Scientist: A tyrosine on one of this target's strands lies right beneath the nanobody's loops. The target is an MpsC domain-containing protein from Bacillales, of the Na+-translocating membrane potential-generating system.

Target: MEKSIQSELSSYIGRLFRDNFGKGPASVYVSIKADYVVIHLRDFLAPMERVLVSKHQNLMVEETRDLLMEELLPDIKATLRVRLDTEIDELYYDWSLSNRSGIILARINANELKEEDDYPEKDNVHEPFAE

Starting nanobody: QVQLVESGGGLVQPGGSLRLSCAASGFTISKHVMSWVRQAPGEGFEWVSSISRDGTAFDGDSAKGRFTTSRDDAKNTLYLQMSNLQPEDTGVYYCATLKAFGVAAGQSSWGQGTQVTVSS

Predicted structure:
């Protein structure tokens, strides 16, 4: 039984999408490399969305997905922060409805805790004193 | 106005190499996370690689040390250097931007694709 953080995140993303879009993706792949987490989604269109795409309503589906994703990304960001014990500096996402693929890319601090000496003199920059 | 144009595809024998280019216009490529995505005949799309705004490249499983993603900021162009190509690499290769959370609703852009065919 896999108990990796990647497996836990995959299950979380799958449930989140099922609960909020009515269907989870057929597969969720999570990769953690250096300063990034990559979440790749495949075959995520719900039955209703497939009908709309077949009727050339791709823009409507994409706009709806974007709006809902913007509502879900704070939850995803918070979950990544907790599960990876690190800050999430930036989040990116996109999907291709014609190829039923999606991606979420999160920039993380590779070291969950930094010693004080790693900060510049701690002046006025947001990132250093925010973590 | 925003446009991505892929080029450099072609017919190559197994074990060969190709360099794909993605010329961007209407925006500054280094201010976005850029990706290469491919579609094999009769299959869904597969993420190949991404490059961060600071130039760090991340490869998907299919790249497995055979592909190198890079960016020339002066030319506003994204590259994919492919080596040791195999028939399974055959497909249409696209470059794309990613949307950023919390930035004014940006638009994703995908190119029209360039065909790569690997056959003996």
């Amino acid at each position: 039984m896999e108990k990796s953080i990647q497996s836990e995140l995959s299950s979380y993303i799958g449930r989140l999408f099922r609960d909020n879009f009515g269907k989870g993706p057929a597969s969720v792949y999570v990769s953690i490399k250096a300063d990034y987490v990559v979440i790749h989604l495949r075959d995520f269109l719900a039955p209703m969305e497939r009908v709309l795409v077949s009727k050339h309503q791709n823009l409507m589906v994409e706009e709806t997905r974007d709006l809902l994703m913007e509502e879900l990304l704070p939850d995803i960001k918070a979950t990544l922060r907790v599960r990876l014990d690190t800050e999430i500096d930036e989040l990116y996402y996109d999907w291709s409805l014609s190829n039923r693929s999606g991606i979420i890319l999160a920039r993380i601090n590779a070291n969950e805790l930094k010693e004080e000496d790693d900060y510049p003199e701690k002046d006025n920059v947001h990132e250093p004193f925010a973590e | 106005q925003v446009q991505l144009v892929e080029s450099g595809g072609g017919l190559v024998q197994p074990g060969g190499s190709l360099r794909l280019s993605c010329a961007a216009s209407g925006f500054t490529i280094s201010k976005h996370v850029m990706s290469w995505v491919r579609q094999a005949p009769g299959e869904g799309f597969e993420w190949v690689s991404s490059i961060s705004r600071d130039g760090t490249a991340f490869d998907g499983d299919s790249a497995k040390g055979r592909f190198t993603t890079s960016r020339d900021d002066a030319k506003n162009t994204l590259y994919l250097q492919m080596s040791n190509l195999q028939p399974e690499d055959t497909g249409v290769y696209y470059c794309a931007t990613l949307k950023a959370f919390g930035v004014a609703a940006g638009q994703s852009s995908w190119g029209q694709g360039t065909q790569v065919t690997v056959s003996s």

Colleague: That is the target's Y92, numbering sequentially along each chain rather than by an antibody scheme. All structures and binding effects here are model predictions, and experiments might show otherwise.

Scientist: The binder's S52, in CDR2, rests on target Y36. Its K99, in CDR3, forms salt bridges with target E62, D66 and D94 and a backbone hydrogen bond with Y93. Does the S52N, K99R variant bind more tightly than the start?

Colleague: No, less tightly, by prediction, and it has no reliable pose. Arginine keeps the charge, but its broader tip may fit the acidic cluster poorly. S52N could also be responsible.

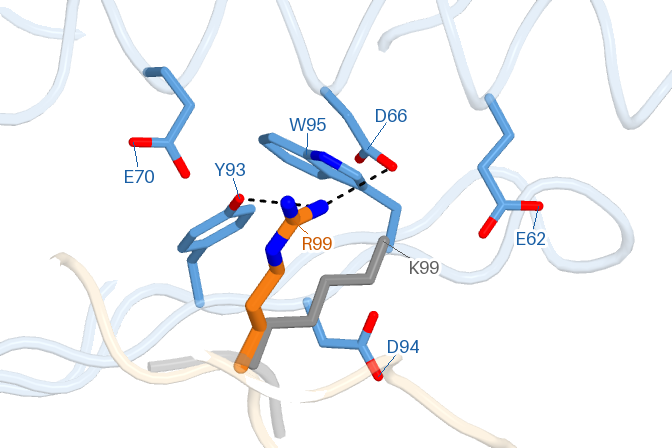
K99R near target E62, D66 and D94, with the old side chain gray, the new one orange and target residues blue. Here and below, any dashes link polar atoms that lie close in one sampled model; the description keeps to bonds found in a majority of the models.

Scientist: Do S52L and K99L, at those same Y36 and acid contacts, improve binding?

Colleague: No, predicted binding declines, and the binder's placement is uncertain. Leucine cannot form salt bridges, so it probably leaves the acids without a partner.

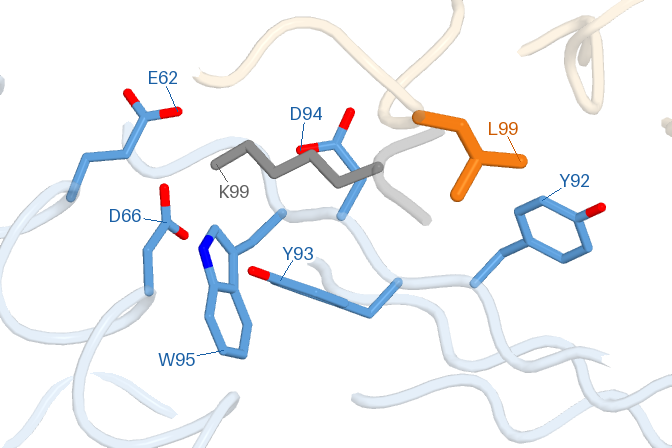
K99L near target E62, D66 and D94.

Scientist: In the binder's CDR3, L98 lies against target Y92, I103 and L105, and S108 hydrogen-bonds to target D94. With L98A and S108A, does it bind less well?

Colleague: Yes, less well in the model, with no dependable pose. The alanines remove hydrophobic bulk and a hydroxyl, and either loss could matter.

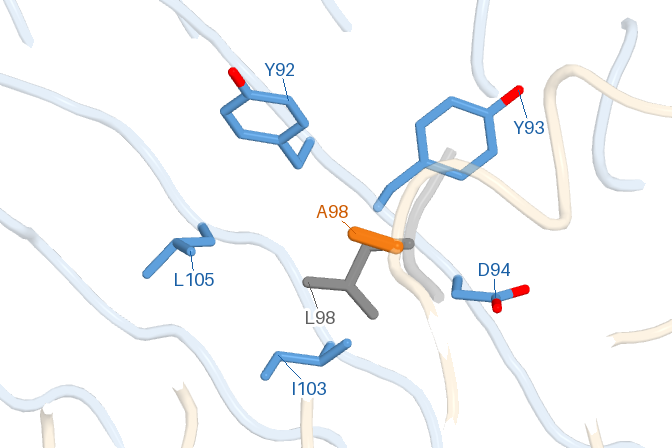
L98A near target Y92, I103 and L105.

Scientist: Binder D59, in CDR2, grazes target K33, and G102, in CDR3, grazes target E70. How would D59Q with G102N fare?

Colleague: Likely worse than the start. No clear pose emerges, and such light contacts explain little. Glycine may permit a backbone shape the loop needs.

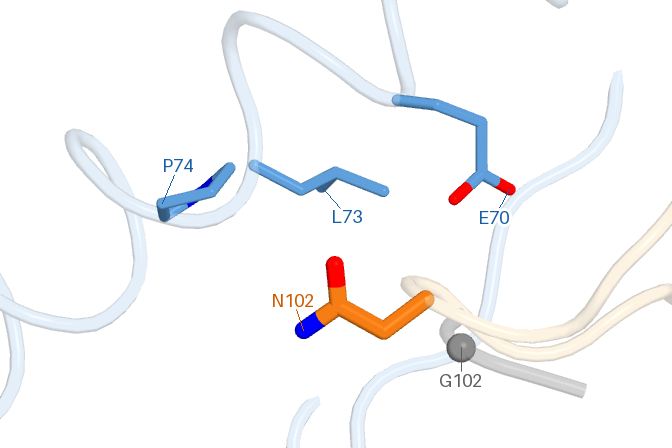
G102N near target E70, L73 and P74.

Scientist: Would ordering K99I with G102F, replacing the binder's lysine among the acids and its glycine by E70, give me a better binder?

Colleague: No, a worse one is expected, and its position is unresolved. Both substitutions put hydrophobic groups near carboxylates, plausibly a poor match.

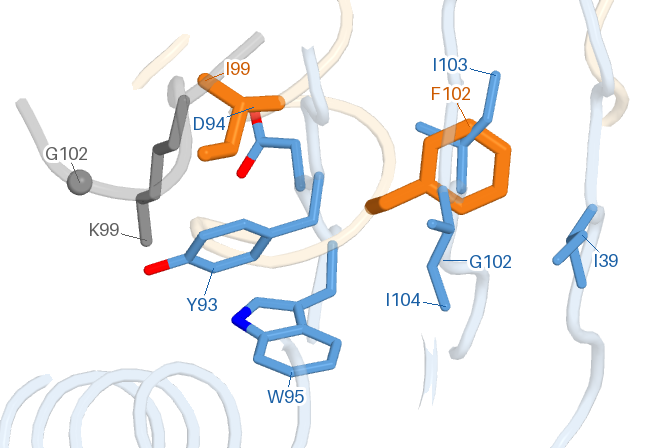
K99I and G102F, with target Y93, D94 and W95.

Scientist: Binder F101, in CDR3, nestles against target E70, L73, P74 and L91, with a backbone hydrogen bond to L91. Does F101N, with K99M at the acids, bind more tightly?

Colleague: No, the prediction is weaker binding, without a settled pose. Methionine has lysine's reach but no charge, and asparagine is small and polar for that largely hydrophobic patch. Either could hurt.

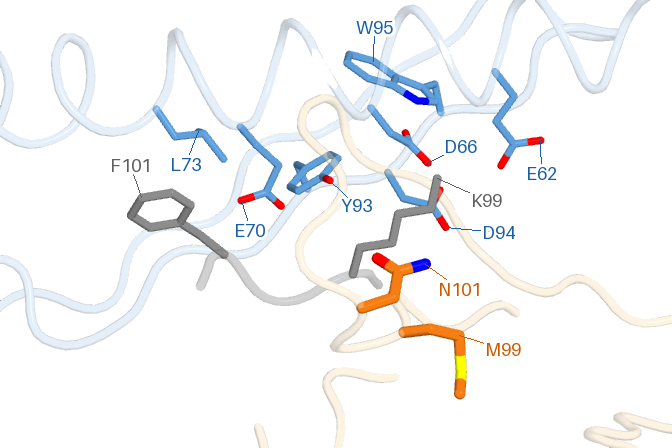
K99M and F101N near target E62, D66, E70 and L73.

Scientist: Binder S50, in CDR2, has no lasting target contact. Does S50A improve binding alongside K99V, which replaces the salt-bridging lysine?

Colleague: No, computed binding declines, and the pose is uncertain. Short, uncharged valine is the likelier cause, though it isn't isolated.

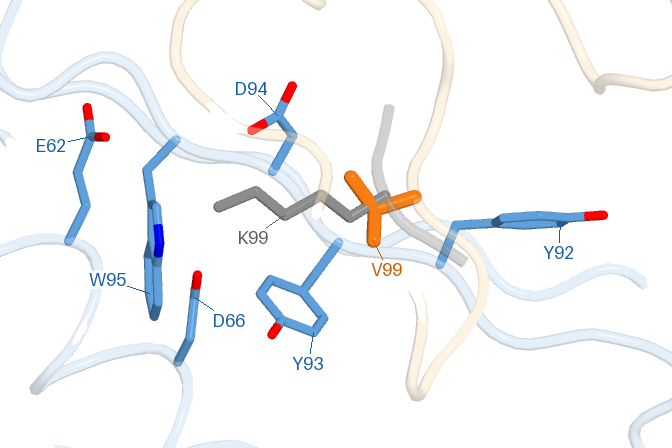
K99V near target E62, D66 and D94.

Scientist: Binder F58, in CDR2, leans on target K33 and Y36, and L98 covers the Y92 patch. Does the F58Y, L98I variant bind less well?

Colleague: Yes, less well by prediction, with no trustworthy placement. Both changes are conservative, so perhaps the added hydroxyl or the shifted branch upsets a close fit.

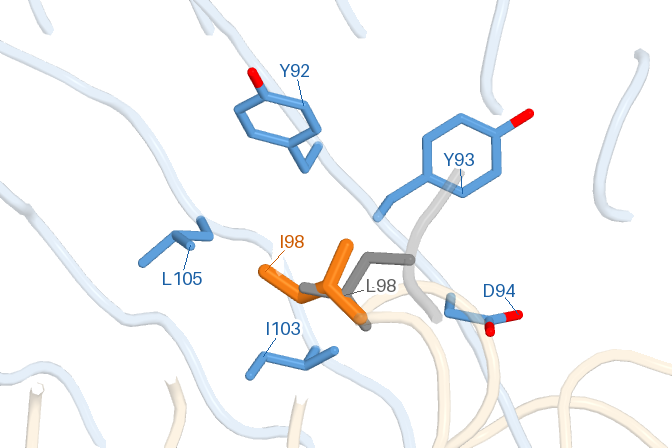
L98I near target Y92, I103 and L105.

Scientist: How would the binder fare with K99N at the acidic cluster and G102H beside target E70?

Colleague: Likely worse than the start, again without a firm pose. Asparagine is polar but lacks lysine's length and charge, and histidine may crowd the loop.

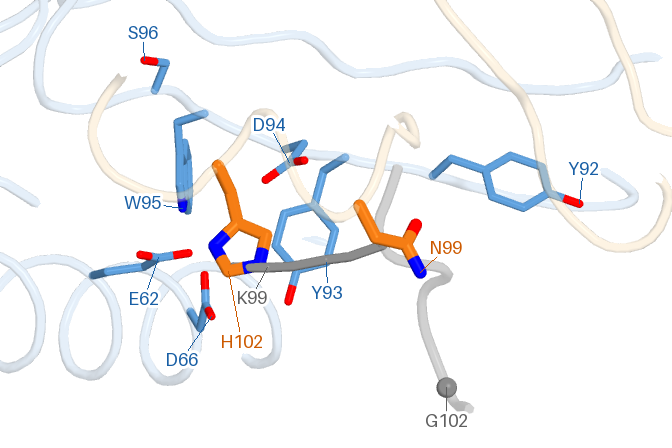
K99N and G102H, with target E62, D66 and D94.

Scientist: Binder A105 and Q107, in CDR3, make no persistent contact with the target. Would ordering A105G with Q107R give me a better binder?

Colleague: Yes, a far better one is predicted, and it becomes the best design so far. Neither new residue contacts the target steadily. In the binder's framework, D61 gains a hydrogen bond to target S31 and W110 settles against D94, while the binder's L98 leaves target L105.

Scientist: Why the gain, then?

Colleague: The contacts don't readily explain it. Glycine might ease the loop into shape, or arginine might complement the site's acidity from a distance, but their effects can't be separated.

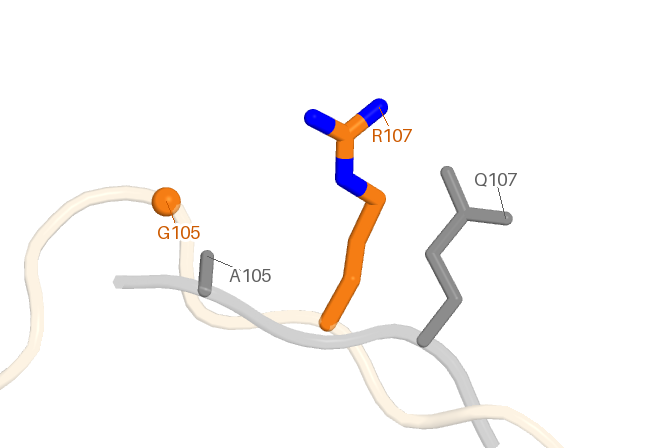
The binder's Q107R and A105G, with no target residue close enough to be drawn.

Scientist: Keeping both, take binder R53, in CDR2, which forms a salt bridge with target E90, and L98, which rests on Y92. Does R53P with L98M bind more tightly than the best design so far?

Colleague: No, far less tightly in the model, with no reliable pose. Proline removes the charge and constrains the backbone, a plausible cause, though methionine may also fit poorly.

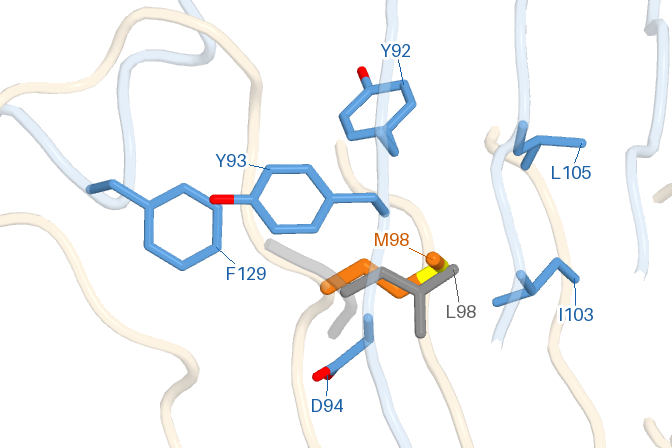
L98M near target Y92, I103 and L105.

Scientist: Binder F58 now touches target Y36 and L105. Does F58L improve binding together with R53G, at the E90 salt bridge?

Colleague: No, predicted binding declines sharply. The binder shifts, its G53 has no steady contact, and its L58 keeps only Y36. Binder L98 regains L105, but D61 loses its bond to target S31 and K99 its packing against D94. The missing E90 bridge may be what unsettles the pose.

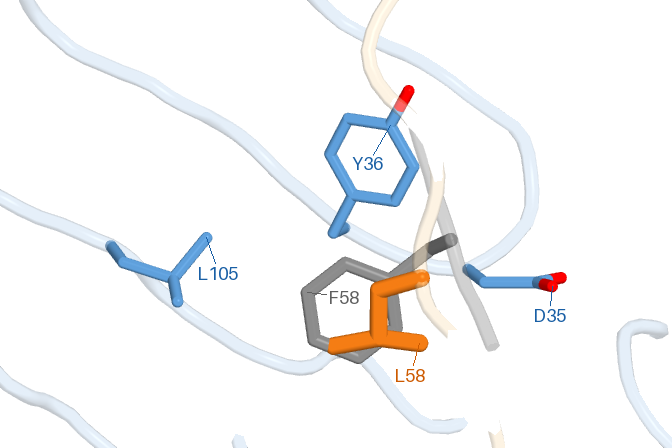
F58L near target D35, Y36 and L105.

Scientist: Pair F58L, at that same Y36 and L105 contact, with A104S, at a CDR3 position that has no steady contact. Does this variant bind less well?

Colleague: No, it is predicted to bind better and becomes the best design so far. The pose shifts, binder L58 lies against target D35, Y36 and R107, and framework Q39 meets target N99. Binder S104 stays clear of the target. Leucine may suit the new seating, though neither substitution earns sole credit. The result also points to R53G as the previous variant's problem.

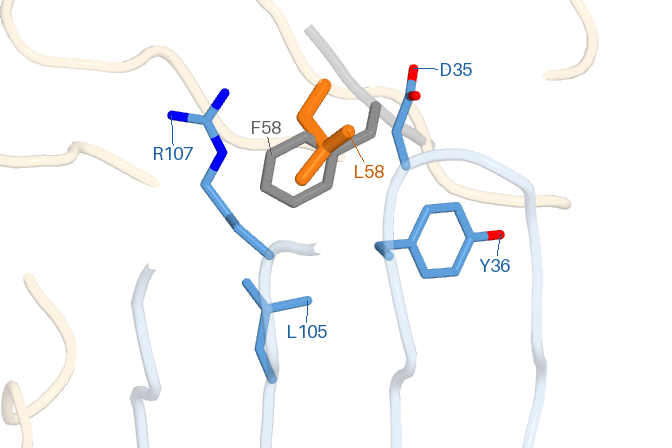
F58L near target D35, Y36, L105 and R107.

Scientist: In this design, binder K99 still bridges the acids, and G102's backbone hydrogen-bonds to target E70. How would K99Y with G102N fare?

Colleague: Likely far worse than the best design so far, and its placement is unclear. Tyrosine brings bulk without charge, and asparagine may distort the backbone that meets E70.

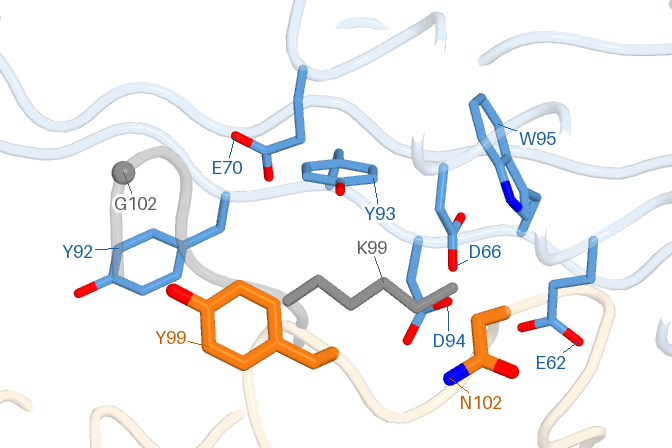
K99Y and G102N near target E62, D66, E70 and D94.

Scientist: Binder S52 now just brushes target R107, and A100, in CDR3, sits on Y92. Would ordering S52E with A100P give me a better binder?

Colleague: No, a far worse one is expected, with no convincing pose. Proline could bend the stretch whose backbone pairs with target Y93 and L91. Glutamate might suit the target's R107, but could be repelled by its E90.

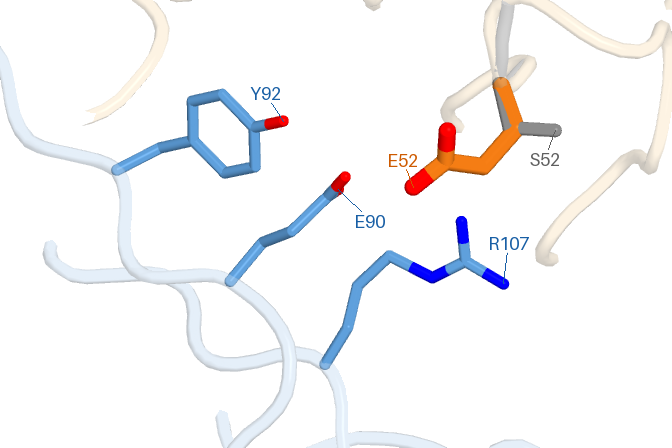
S52E near target E90, Y92 and R107.

Scientist: Binder V33, in CDR1, also touches target Y92. Does V33L, with S52L beside target R107, bind more tightly?

Colleague: No, about as tightly, by prediction, so neither is kept. Binder L33 reaches target Y92 and L105, and L52 lies along target R107. Binder D54 gains a salt bridge to that arginine, and D59 a backbone hydrogen bond to Y36. However, binder L58 loses the arginine and D61 its bonds to Y36, so gains and losses may cancel. Tolerance of S52L here suggests K99L was the earlier liability, albeit in a different background.

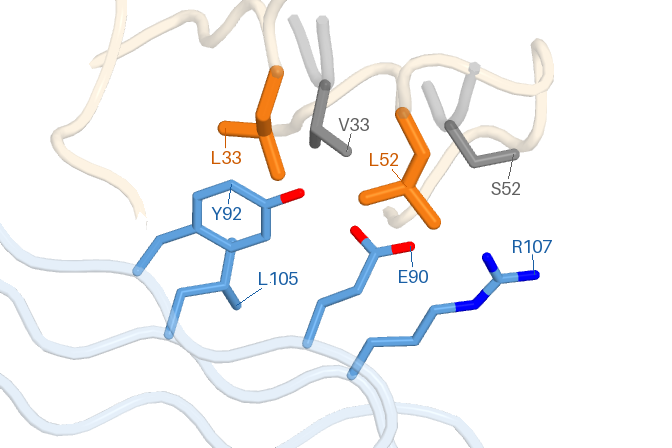
V33L and S52L near target Y92, L105 and R107.

Scientist: Binder D59 now skims target Y36, while G102 has its backbone bond to E70. Do D59L and G102R improve binding?

Colleague: No, computed binding falls steeply. The pose moves, binder L59 has no steady contact, and R102 only grazes target E70 and P74. The backbone bond is gone and no salt bridge replaces it, which suggests that a small residue suits this spot better than an opposite charge. D59L may contribute too.

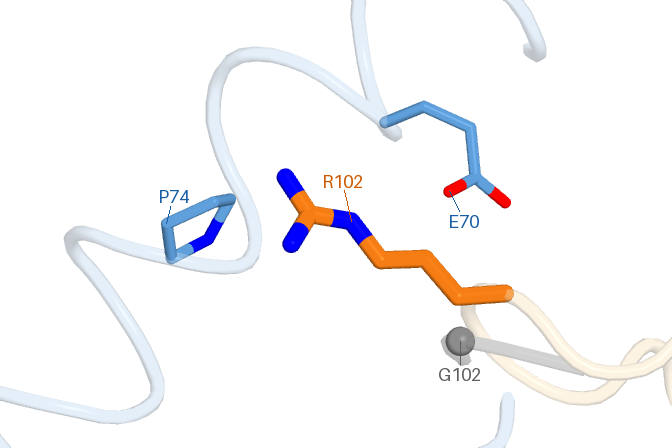
G102R near target E70 and P74.

Scientist: With S52P and R53P, replacing the binder's light touch on target R107 and its bridge to E90, does it bind less well?

Colleague: Yes, far less well in the model. The binder shifts, with P52 against target Y36 and P53 hardly reaching Y92. Target I103 trades binder V37 and F45 for W47 and L98, while target N99 trades Q39 for F45. Losing the salt bridge and stiffening CDR2 probably both cost something.

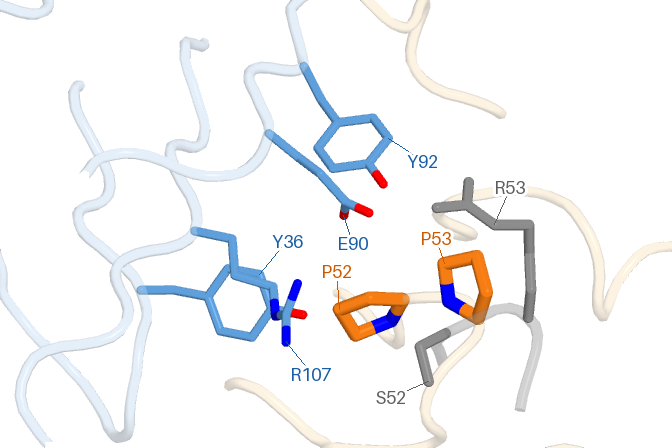
R53P and S52P near target Y36, E90, Y92 and R107.

Scientist: Which design comes out best overall?

Colleague: The one carrying F58L, A104S, A105G and Q107R. It is predicted to bind far better than the start, with moderate confidence in the interface.

Final design: QVQLVESGGGLVQPGGSLRLSCAASGFTISKHVMSWVRQAPGEGFEWVSSISRDGTALDGDSAKGRFTTSRDDAKNTLYLQMSNLQPEDTGVYYCATLKAFGVSGGRSSWGQGTQVTVSS

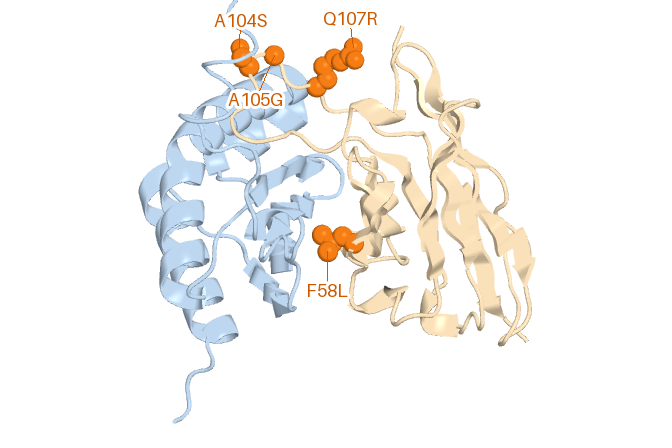
The final complex, with the target pale blue, the binder pale orange and side chains that differ from the start as orange spheres.

Scientist: So what does this target want from a binder?

Colleague: The predictions favor lysine at binder position 99 for target E62, D66 and D94, and arginine at 53 for E90. Every variant replacing either fares worse, although each carries another substitution too. They also favor hydrophobic side chains at binder 33, 98 and 100 around target Y92, phenylalanine at 101 against L73 and P74, and glycine at 102 beside E70.

The binder's framework shares the load. V37, F45 and W47 cover the target's sheet, D61 pairs with K33, and W110 joins CDR3's S108 at D94. The best design also has leucine at 58 against target Y36, plus serine, glycine and arginine at binder 104, 105 and 107, away from direct contact.

The predictions argue against removing the charges at binder 53 and 99, enlarging 102, or putting proline at 52, 53 or 100. They favor preserving those anchors while varying the CDR3 positions that make no steady contact.